# Reading a nanobody interface on a Prevotella protein, swap by swap

The target is an sce7725 family protein from Prevotella corporis, possibly just one domain of it: MYYPLLRGRQFELLALRGLSDDARYRQFVIPIIEPVRLDLKSLQLANDKFAECDCHSYLIVNPSVGEIADDDSPQLISDFLHNPAEKGLAFRPAFLCDEWLLENKGQLKSFNNALLVCMNVNSTSKCKFT

The starting binder is a nanobody (VHH) of 115 residues: QVQLQESGGGLVQAGGSLRLSCAVSGITVSNAYMYWYRQAPGKQRELVAIIYTRGNTKYADSAKGRFTISRDNTKNTVYLQMDNLKPEDTAVYYCNAFRKSTDYWGQGTQVTVSS

Backbone model:
């Protein structure tokens, strides 16, 4: 199983929507998407497509880059994940293992089976599901 | 049927203020992501401000500190307060609603800022 880390720009999300029709993609690929844009329209459209095709994907709740990376955006993305679109929720939660997560463990506890993403480790880091 | 009607545009001197209104019917503004966009002649349409369903707001860098998006749920109306206007703010301003993966657009209102 391949877990590519991607930025959630409009073009990347559109490409993933197109790839979701390929059975080899669905069988072997689970993308981890870091949202970067203030508007959530492209994420909603991707969720609806993935829900229709039973495609698996992760959405990072605490993004570190882009227009959306600020202190209140994790709550915004958490609300998006708790209020699925008409076609249900296809995204599973993921969290970057960073200082924000250490200070906000309550956000992690609001989800079952969250993925932890640990990338740059001069300190202790382990990826685990909760 | 969903309809968005912008108003409040016009001519204003640099440093002045305008308040744009977007009257909405067919959907409830607190149940949609509500946006202001603008488009200057010869340029791409660009995001100005967002108010999310929870009422929290985000702004493009060009609007931060000068513009304020708000809504009045009893009037089902979204506002854009624009202060300290500059000639670079001259554009057609569009109201947009996004709900259930569907975009709804108003016709736009012209804002012209003279130097």
């Amino acid at each position: 199983m391949y877990y590519p880390l991607l930025r959630g720009r409009q073009f990347e999300l559109l490409a993933l929507r197109g790839l979701s029709d390929d059975a080899r993609y669905r069988q072997f690929v689970i993308p981890i998407i870091e949202p970067v844009r203030l508007d959530l329209k492209s994420l909603q459209l991707a969720n609806d497509k993935f829900a229709e095709c039973d495609c698996h994907s992760y959405l990072i709740v605490n993004p570190s880059v882009g227009e959306i990376a600020d202190d209140d955006s994790p709550q915004l993305i958490s609300d998006f994940l708790h209020n699925p679109a008409e076609k249900g929720l296809a995204f599973r939660p993921a969290f970057l293992c960073d200082e924000w997560l250490l200070e906000n463990k309550g956000q992690l506890k609001s989800f079952n089976n969250a993925l932890l993403v640990c990338m740059n480790v001069n300190s202790t880091s382990k990826c685990k599901f909760t | 049927q969903v309809q968005l009607q912008e108003s409040g545009g016009g001519l204003v001197q640099a440093g002045g203020s305008l308040r744009l209104s977007c009257a909405v019917s067919g959907i409830t503004v607190s149940n949609a992501y509500m946006y202001w966009y603008r488009q200057a002649p010869g340029k791409q349409r660009e995001l100005v401000a967002i108010i999310y369903t929870r009422g929290n707001t985000k702004y493009a860098d060009s609007a931060k500190g000068r513009f304020t998006i708000s809504r009045d749920n009893t009037k089902n109306t979204v506002y854009l307060q624009m202060d300290n206007l500059k000639p670079e703010d001259t554009a057609v301003y569009y109201c947009n609603a996004f709900r259930k993966s569907t975009d709804y657009w108003g016709q736009g209102t012209q804002v012209t800022v003279s130097s």

Residues are numbered sequentially along each chain, so nanobody positions do not follow an antibody numbering scheme. Every structure here, and every effect on binding, comes from a computer prediction and not from a measurement.

The site mixes helices with loops. One target loop presents L38, D39 and L40, which the binder covers with Y33 and Y35 from CDR1, L47 from the framework, and I50 and Y52 from CDR2. Next comes the target's helical K41, surrounded by binder residues Y35, Y37, N96, F98 and D103. Further along that helix, target Q44 and D48 meet CDR3. On another side, CDR2 faces the target's acidic D70, D72 and D79, along with the hydrophobic L76.

Each trial makes one or more swaps in the template, meaning the best design so far, and is judged against it.

## Trial 1: S101F

With S101F in place, the target is predicted to be engaged far worse than by the template. The binder's S101, in CDR3, hydrogen bonds to target D48. Phenylalanine has no hydroxyl to offer that carboxylate and needs much more room. The variant yields no reliable binding pose, so either the lost bond or the added bulk could be responsible.

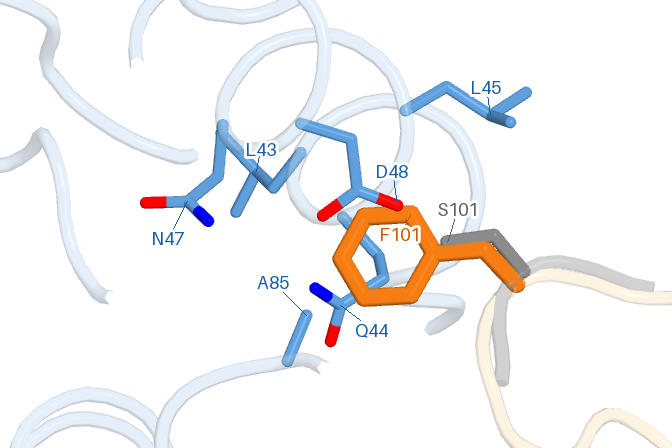
S101F laid onto the template's pose near target Q44, L45 and D48, with the old side chain in gray, the new one in orange and target residues in blue. Only one of the repeated predictions is pictured each time, with dashes for its possible hydrogen bonds; the text follows the consensus of the predictions, so the two can differ.

## Trial 2: S101M

The predicted affinity of the S101M variant comes out far behind the template's. Methionine is more flexible than phenylalanine, but it also cannot replace the serine's hydrogen bond to target D48, and again the binder finds no convincing placement. In these surroundings, flexibility does not appear to make a large nonpolar side chain acceptable.

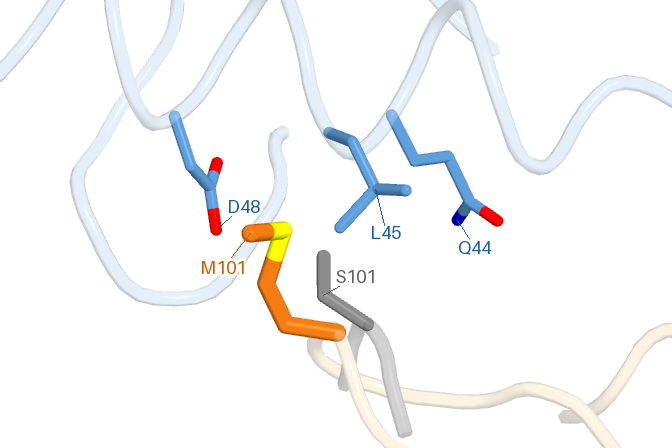
S101M with target Q44, L45 and D48.

## Trial 3: N96D

Following N96D, the modelled complex shows essentially unchanged binding. The binder's N96, at the base of CDR3, hydrogen bonds to target K41, and the similarly shaped aspartate turns this into a salt bridge. That lysine already pairs with binder D103, so another negative charge may add little once the cost of shedding its water is paid. The template keeps N96.

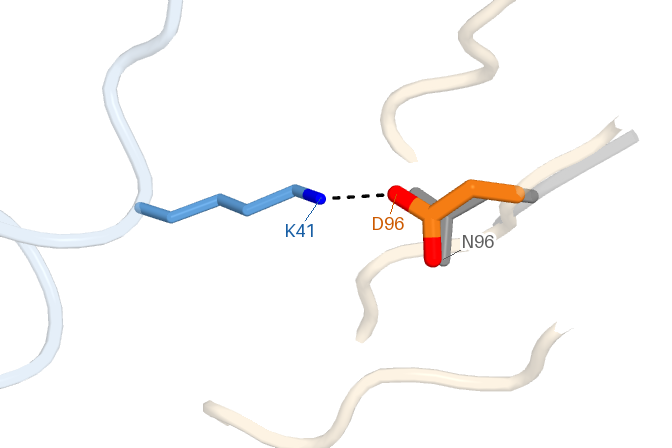
N96D with target K41.

## Trial 4: T53Y

If T53Y is introduced into the binder, binding is expected to improve. The threonine, in CDR2, has no consistent contact with the target, whereas the longer tyrosine lays its ring against target N83. Binder N56 and K58 also come to rest on target L76. The likely benefit is a broader contact surface with no existing bond sacrificed. T53Y joins the template.

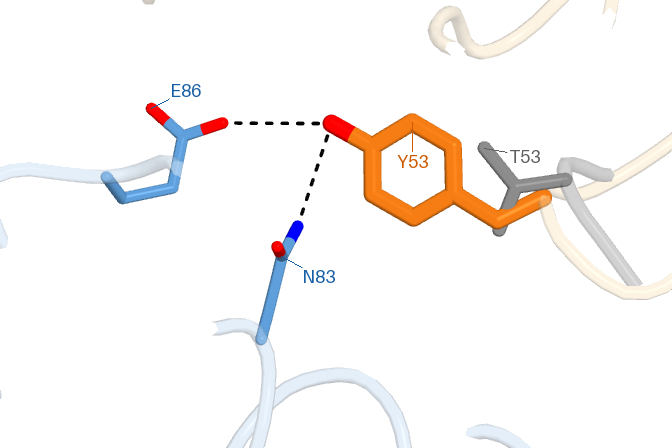
T53Y with target N83 and E86.

## Trial 5: S101F

On this prediction, S101F would make binding far weaker in the template carrying Y53. Here the binder's serine touches target L45 as well as bonding to D48, and the phenylalanine variant has no trustworthy pose. The extra contact in CDR2 evidently does not compensate for this change in CDR3.

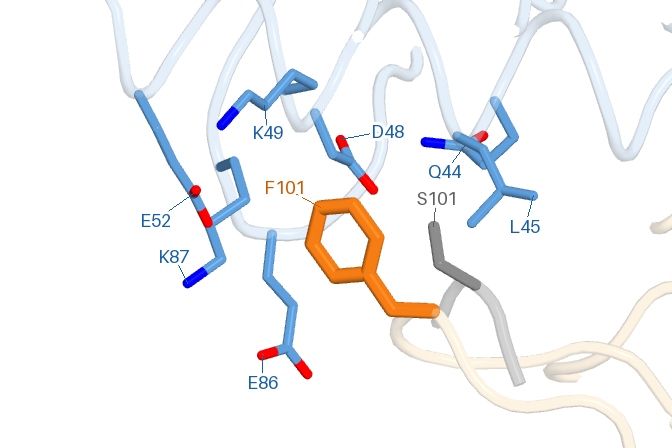
S101F with target Q44, L45, D48 and K49.

## Trial 6: I50Q/N96S/F98P/D103A

The expected effect of I50Q/N96S/F98P/D103A on affinity is strongly detrimental. In the template, binder I50 sits against target L38 and D39, while N96, F98 and D103 all contact target K41, with F98 extending to Q44 and L45. The swaps make a hydrophobic contact polar, shorten a hydrogen bond partner, constrain the CDR3 backbone with proline and remove a negative charge. No dependable complex emerges. Stripping partners from K41 is a plausible cause, though the four swaps cannot be separated.

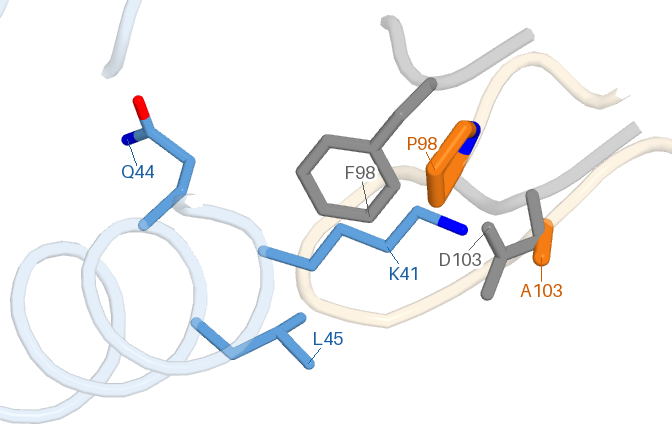
F98P and D103A laid onto the template's pose, with target K41, Q44 and L45.

## Trial 7: Y35D

With Y35D in place, the binder is predicted to engage the target much less well than the template does. Its Y35 lies against target D39 and K41. An aspartate might seem a good match for the lysine, but it gives up the broad aromatic surface and brings a negative charge close to D39. The variant has no credible pose, which suggests that this spot needs the ring more than a charge.

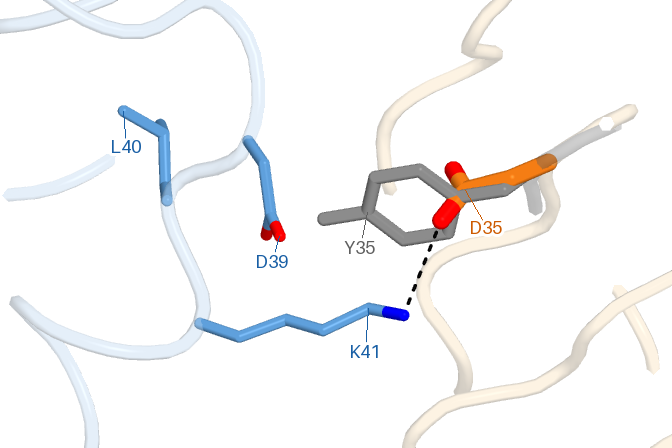
Y35D with target D39, L40 and K41.

## Trial 8: R54L

Set against the template, the computed affinity of R54L comes out behind. The binder's R54, in CDR2, both leans on target D79 and forms a salt bridge with it. Leucine keeps the contact but loses the charge pairing. A purely nonpolar side chain is probably a poorer neighbour for this carboxylate, so R54 stays.

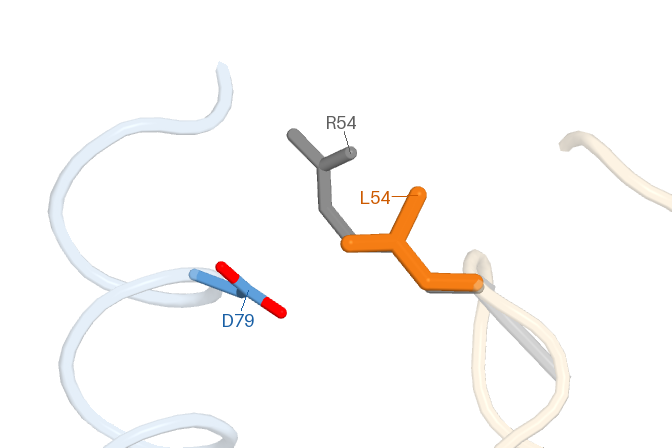
R54L with target D79.

## Trial 9: Y53I/K58L/F98R/D103G

Following Y53I/K58L/F98R/D103G, the complex shows severely impaired binding in the prediction. Binder Y53 loses the ring that meets target N83, and K58 loses the charge that pairs with target D70 and D72. Near target K41, a positive arginine replaces the binder's F98 just as the salt bridge from D103 is removed. Charge matching looks worse on both sides of the site, but without a reliable pose no one swap can be blamed.

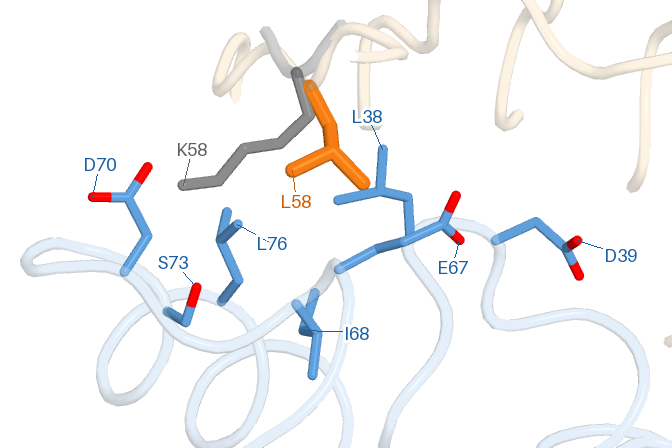
K58L laid onto the template's pose, with target L38, D70, S73 and L76.

## Trial 10: K58R

Introducing K58R is expected to improve binding. The binder's lysine touches target L38 and L76 and forms salt bridges with D70 and D72. Arginine gives up the D70 pairing but keeps the rest, adding contact with target I68 and a hydrogen bond to its backbone. Binder Y53 also settles against target D79 and bonds to its backbone.

Arginine's flat, branched tip can donate hydrogen bonds in several directions, which may suit a pocket offering both a carboxylate and a backbone carbonyl. K58R is carried forward alongside T53Y.

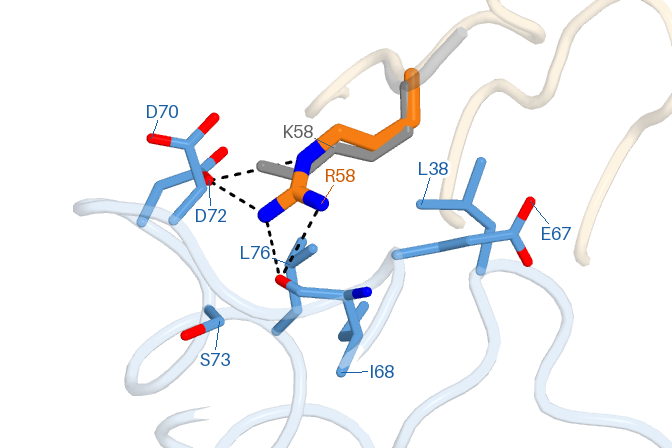
K58R with target L38, I68, D70, D72 and L76.

## Trial 11: Y52I/N96Q/S101Y/D103Q

On this prediction, Y52I/N96Q/S101Y/D103Q would weaken binding greatly. Binder Y52 hydrogen bonds to the backbone of target L38 and rests on L40 and L76. Isoleucine is greasy too, but its side chain cannot make that bond. The two glutamines lengthen one partner of target K41 and neutralize another, while tyrosine adds bulk where binder S101 meets target D48. The prediction settles on no pose, leaving each swap's share unknown.

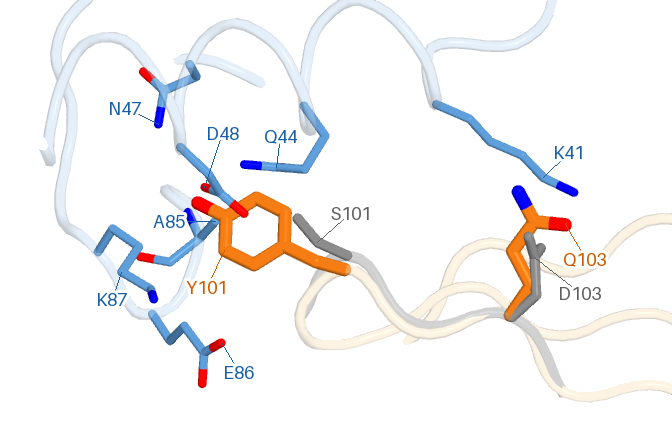
S101Y and D103Q laid onto the template's pose, with target K41, Q44 and D48.

## Trial 12: Y53R/R54H/R58Y/F98Q

The predicted effect of Y53R/R54H/R58Y/F98Q on affinity is very damaging. The binder gives up the arginines that pair with target D79 and D72, the Y53 ring against target D79 and N83, and the F98 ring against target K41 and Q44. No convincing complex forms. The new arginine at binder position 53 does not rescue the set, hinting that a positive charge must be well placed to help on this acidic surface.

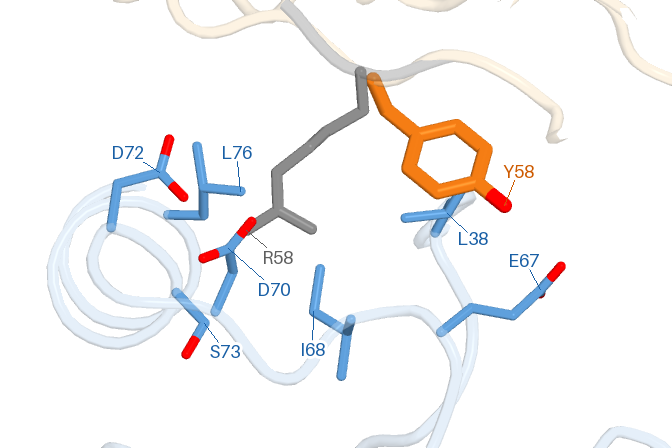
R58Y laid onto the template's pose, with target L38, I68, D72 and L76.

## Trial 13: S101F

With S101F added to the template carrying Y53 and R58, the target is again predicted to be engaged far worse. The binder's serine bond to target D48 is removed, and the variant cannot be placed with confidence. This lone swap has now fared the same way with three versions of CDR2, all sharing the same CDR3.

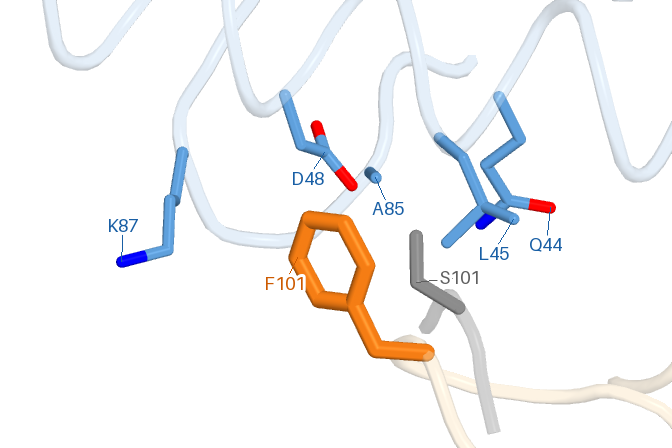
S101F with target Q44, L45, D48 and A85.

## Trial 14: N56R/N96D/F98N/S101F

The modelled affinity of N56R/N96D/F98N/S101F comes out ahead of the template's. In CDR2, the binder's N56 hydrogen bonds to target D72 and touches L76. Arginine makes a salt bridge with D72 instead and lies along both Q75 and L76. In CDR3, D96 converts a hydrogen bond with target K41 into a salt bridge, and N98 trades the old ring's packing on target K41 and Q44 for a hydrogen bond to Q44. Binder F101 gives up the serine's bond to D48 and nestles among target Q44, N47, F80, N83, A85 and L89, a partly hydrophobic patch that suits an aromatic ring.

Other contacts shift too. Binder Y53 gains a bond to the backbone of target N83, and R58 gains one to target S73 while easing off I68. Binder Y37 now rests on target K41 without bonding to it, and R54 loses its salt bridge to target D79, which is apparently dispensable in this arrangement.

Why is F101 accommodated here? One possibility is that shrinking binder residue 98 gives CDR3 room to seat the ring. These swaps are not separated, however, and N96D alone made no predicted difference in an earlier template, so the credit belongs to the set. All four enter the template.

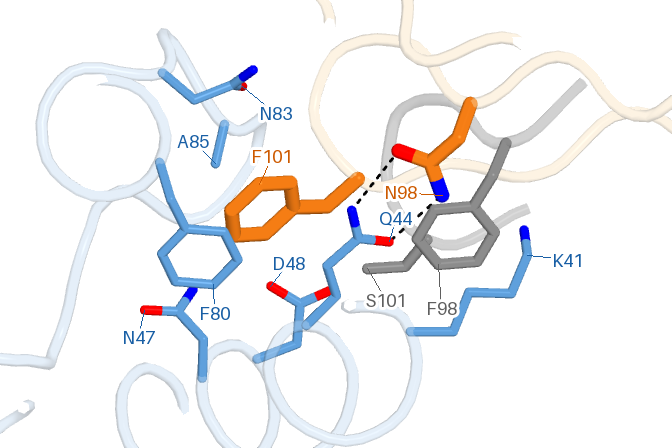
S101F and F98N with target K41, Q44, N47, F80, N83 and A85.

## Trial 15: Y35I/Y53H/K100Y/F101L

Following Y35I/Y53H/K100Y/F101L, predicted binding is badly impaired. Smaller side chains replace three binder rings: Y35 against target D39 and K41, Y53 against D79 and N83, and F101 in the patch around F80. Binder K100 runs along target P84, A85 and E86, bonding backbone to backbone with E86. Tyrosine could in principle keep that bond, but brings a different shape and no charge. The variant has no reliable pose. Lost aromatic packing is a reasonable guess at the cause, and the template stays as it is.

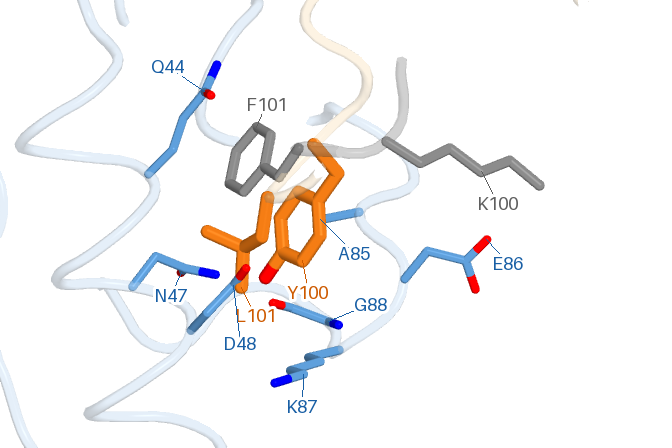
F101L and K100Y laid onto the template's pose, with target Q44, N47, A85 and E86.

## The resulting design

The best design overall carries T53Y/N56R/K58R/N96D/F98N/S101F: QVQLQESGGGLVQAGGSLRLSCAVSGITVSNAYMYWYRQAPGKQRELVAIIYYRGRTRYADSAKGRFTISRDNTKNTVYLQMDNLKPEDTAVYYCDANRKFTDYWGQGTQVTVSS

Its modelled interface is confident, and it is predicted to bind far better than the starting nanobody.

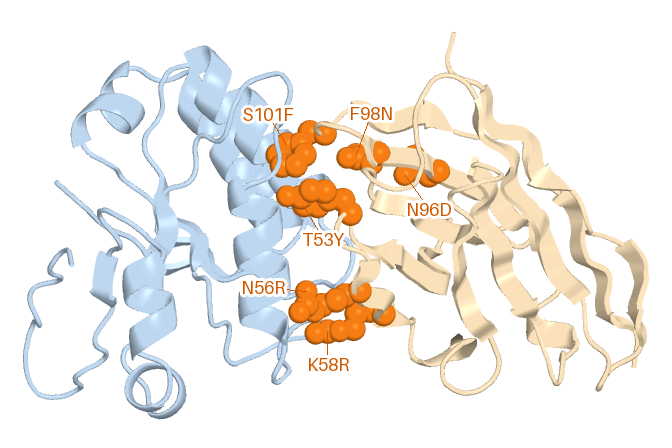
The whole final complex, with the target in pale blue, the binder in pale orange and side chains that differ from the start as orange spheres.

## What this target wants from a binder

The predictions favor aromatic cover over the target's L38 to K41 stretch, supplied by binder Y33, Y35, Y37 and Y52 with help from L47. The evidence is most direct for Y35, where aspartate is poorly tolerated. Around target K41 they favor keeping acidic or polar partners: binder D103, with aspartate or asparagine at 96.

In CDR2, they favor long, positive side chains that can pair with target D72 while lying across L76. Arginine does better than lysine at binder position 58, and R56 belongs to the best combination. Binder position 54 prefers arginine to leucine beside target D79, and a tyrosine at 53 extends the interface to target N83.

In CDR3, the best design runs binder K100 along target P84 to E86, and position 101 depends on its company. With the original neighbours, the predictions favor serine facing target D48. Together with binder R56, D96 and N98, phenylalanine fits against the target's F80 and L89.

The changes to avoid, on these predictions, are a large side chain at binder position 101 on its own, an acid at 35, a nonpolar replacement for R54, and sets of swaps that strip away several established rings or charge pairs at once.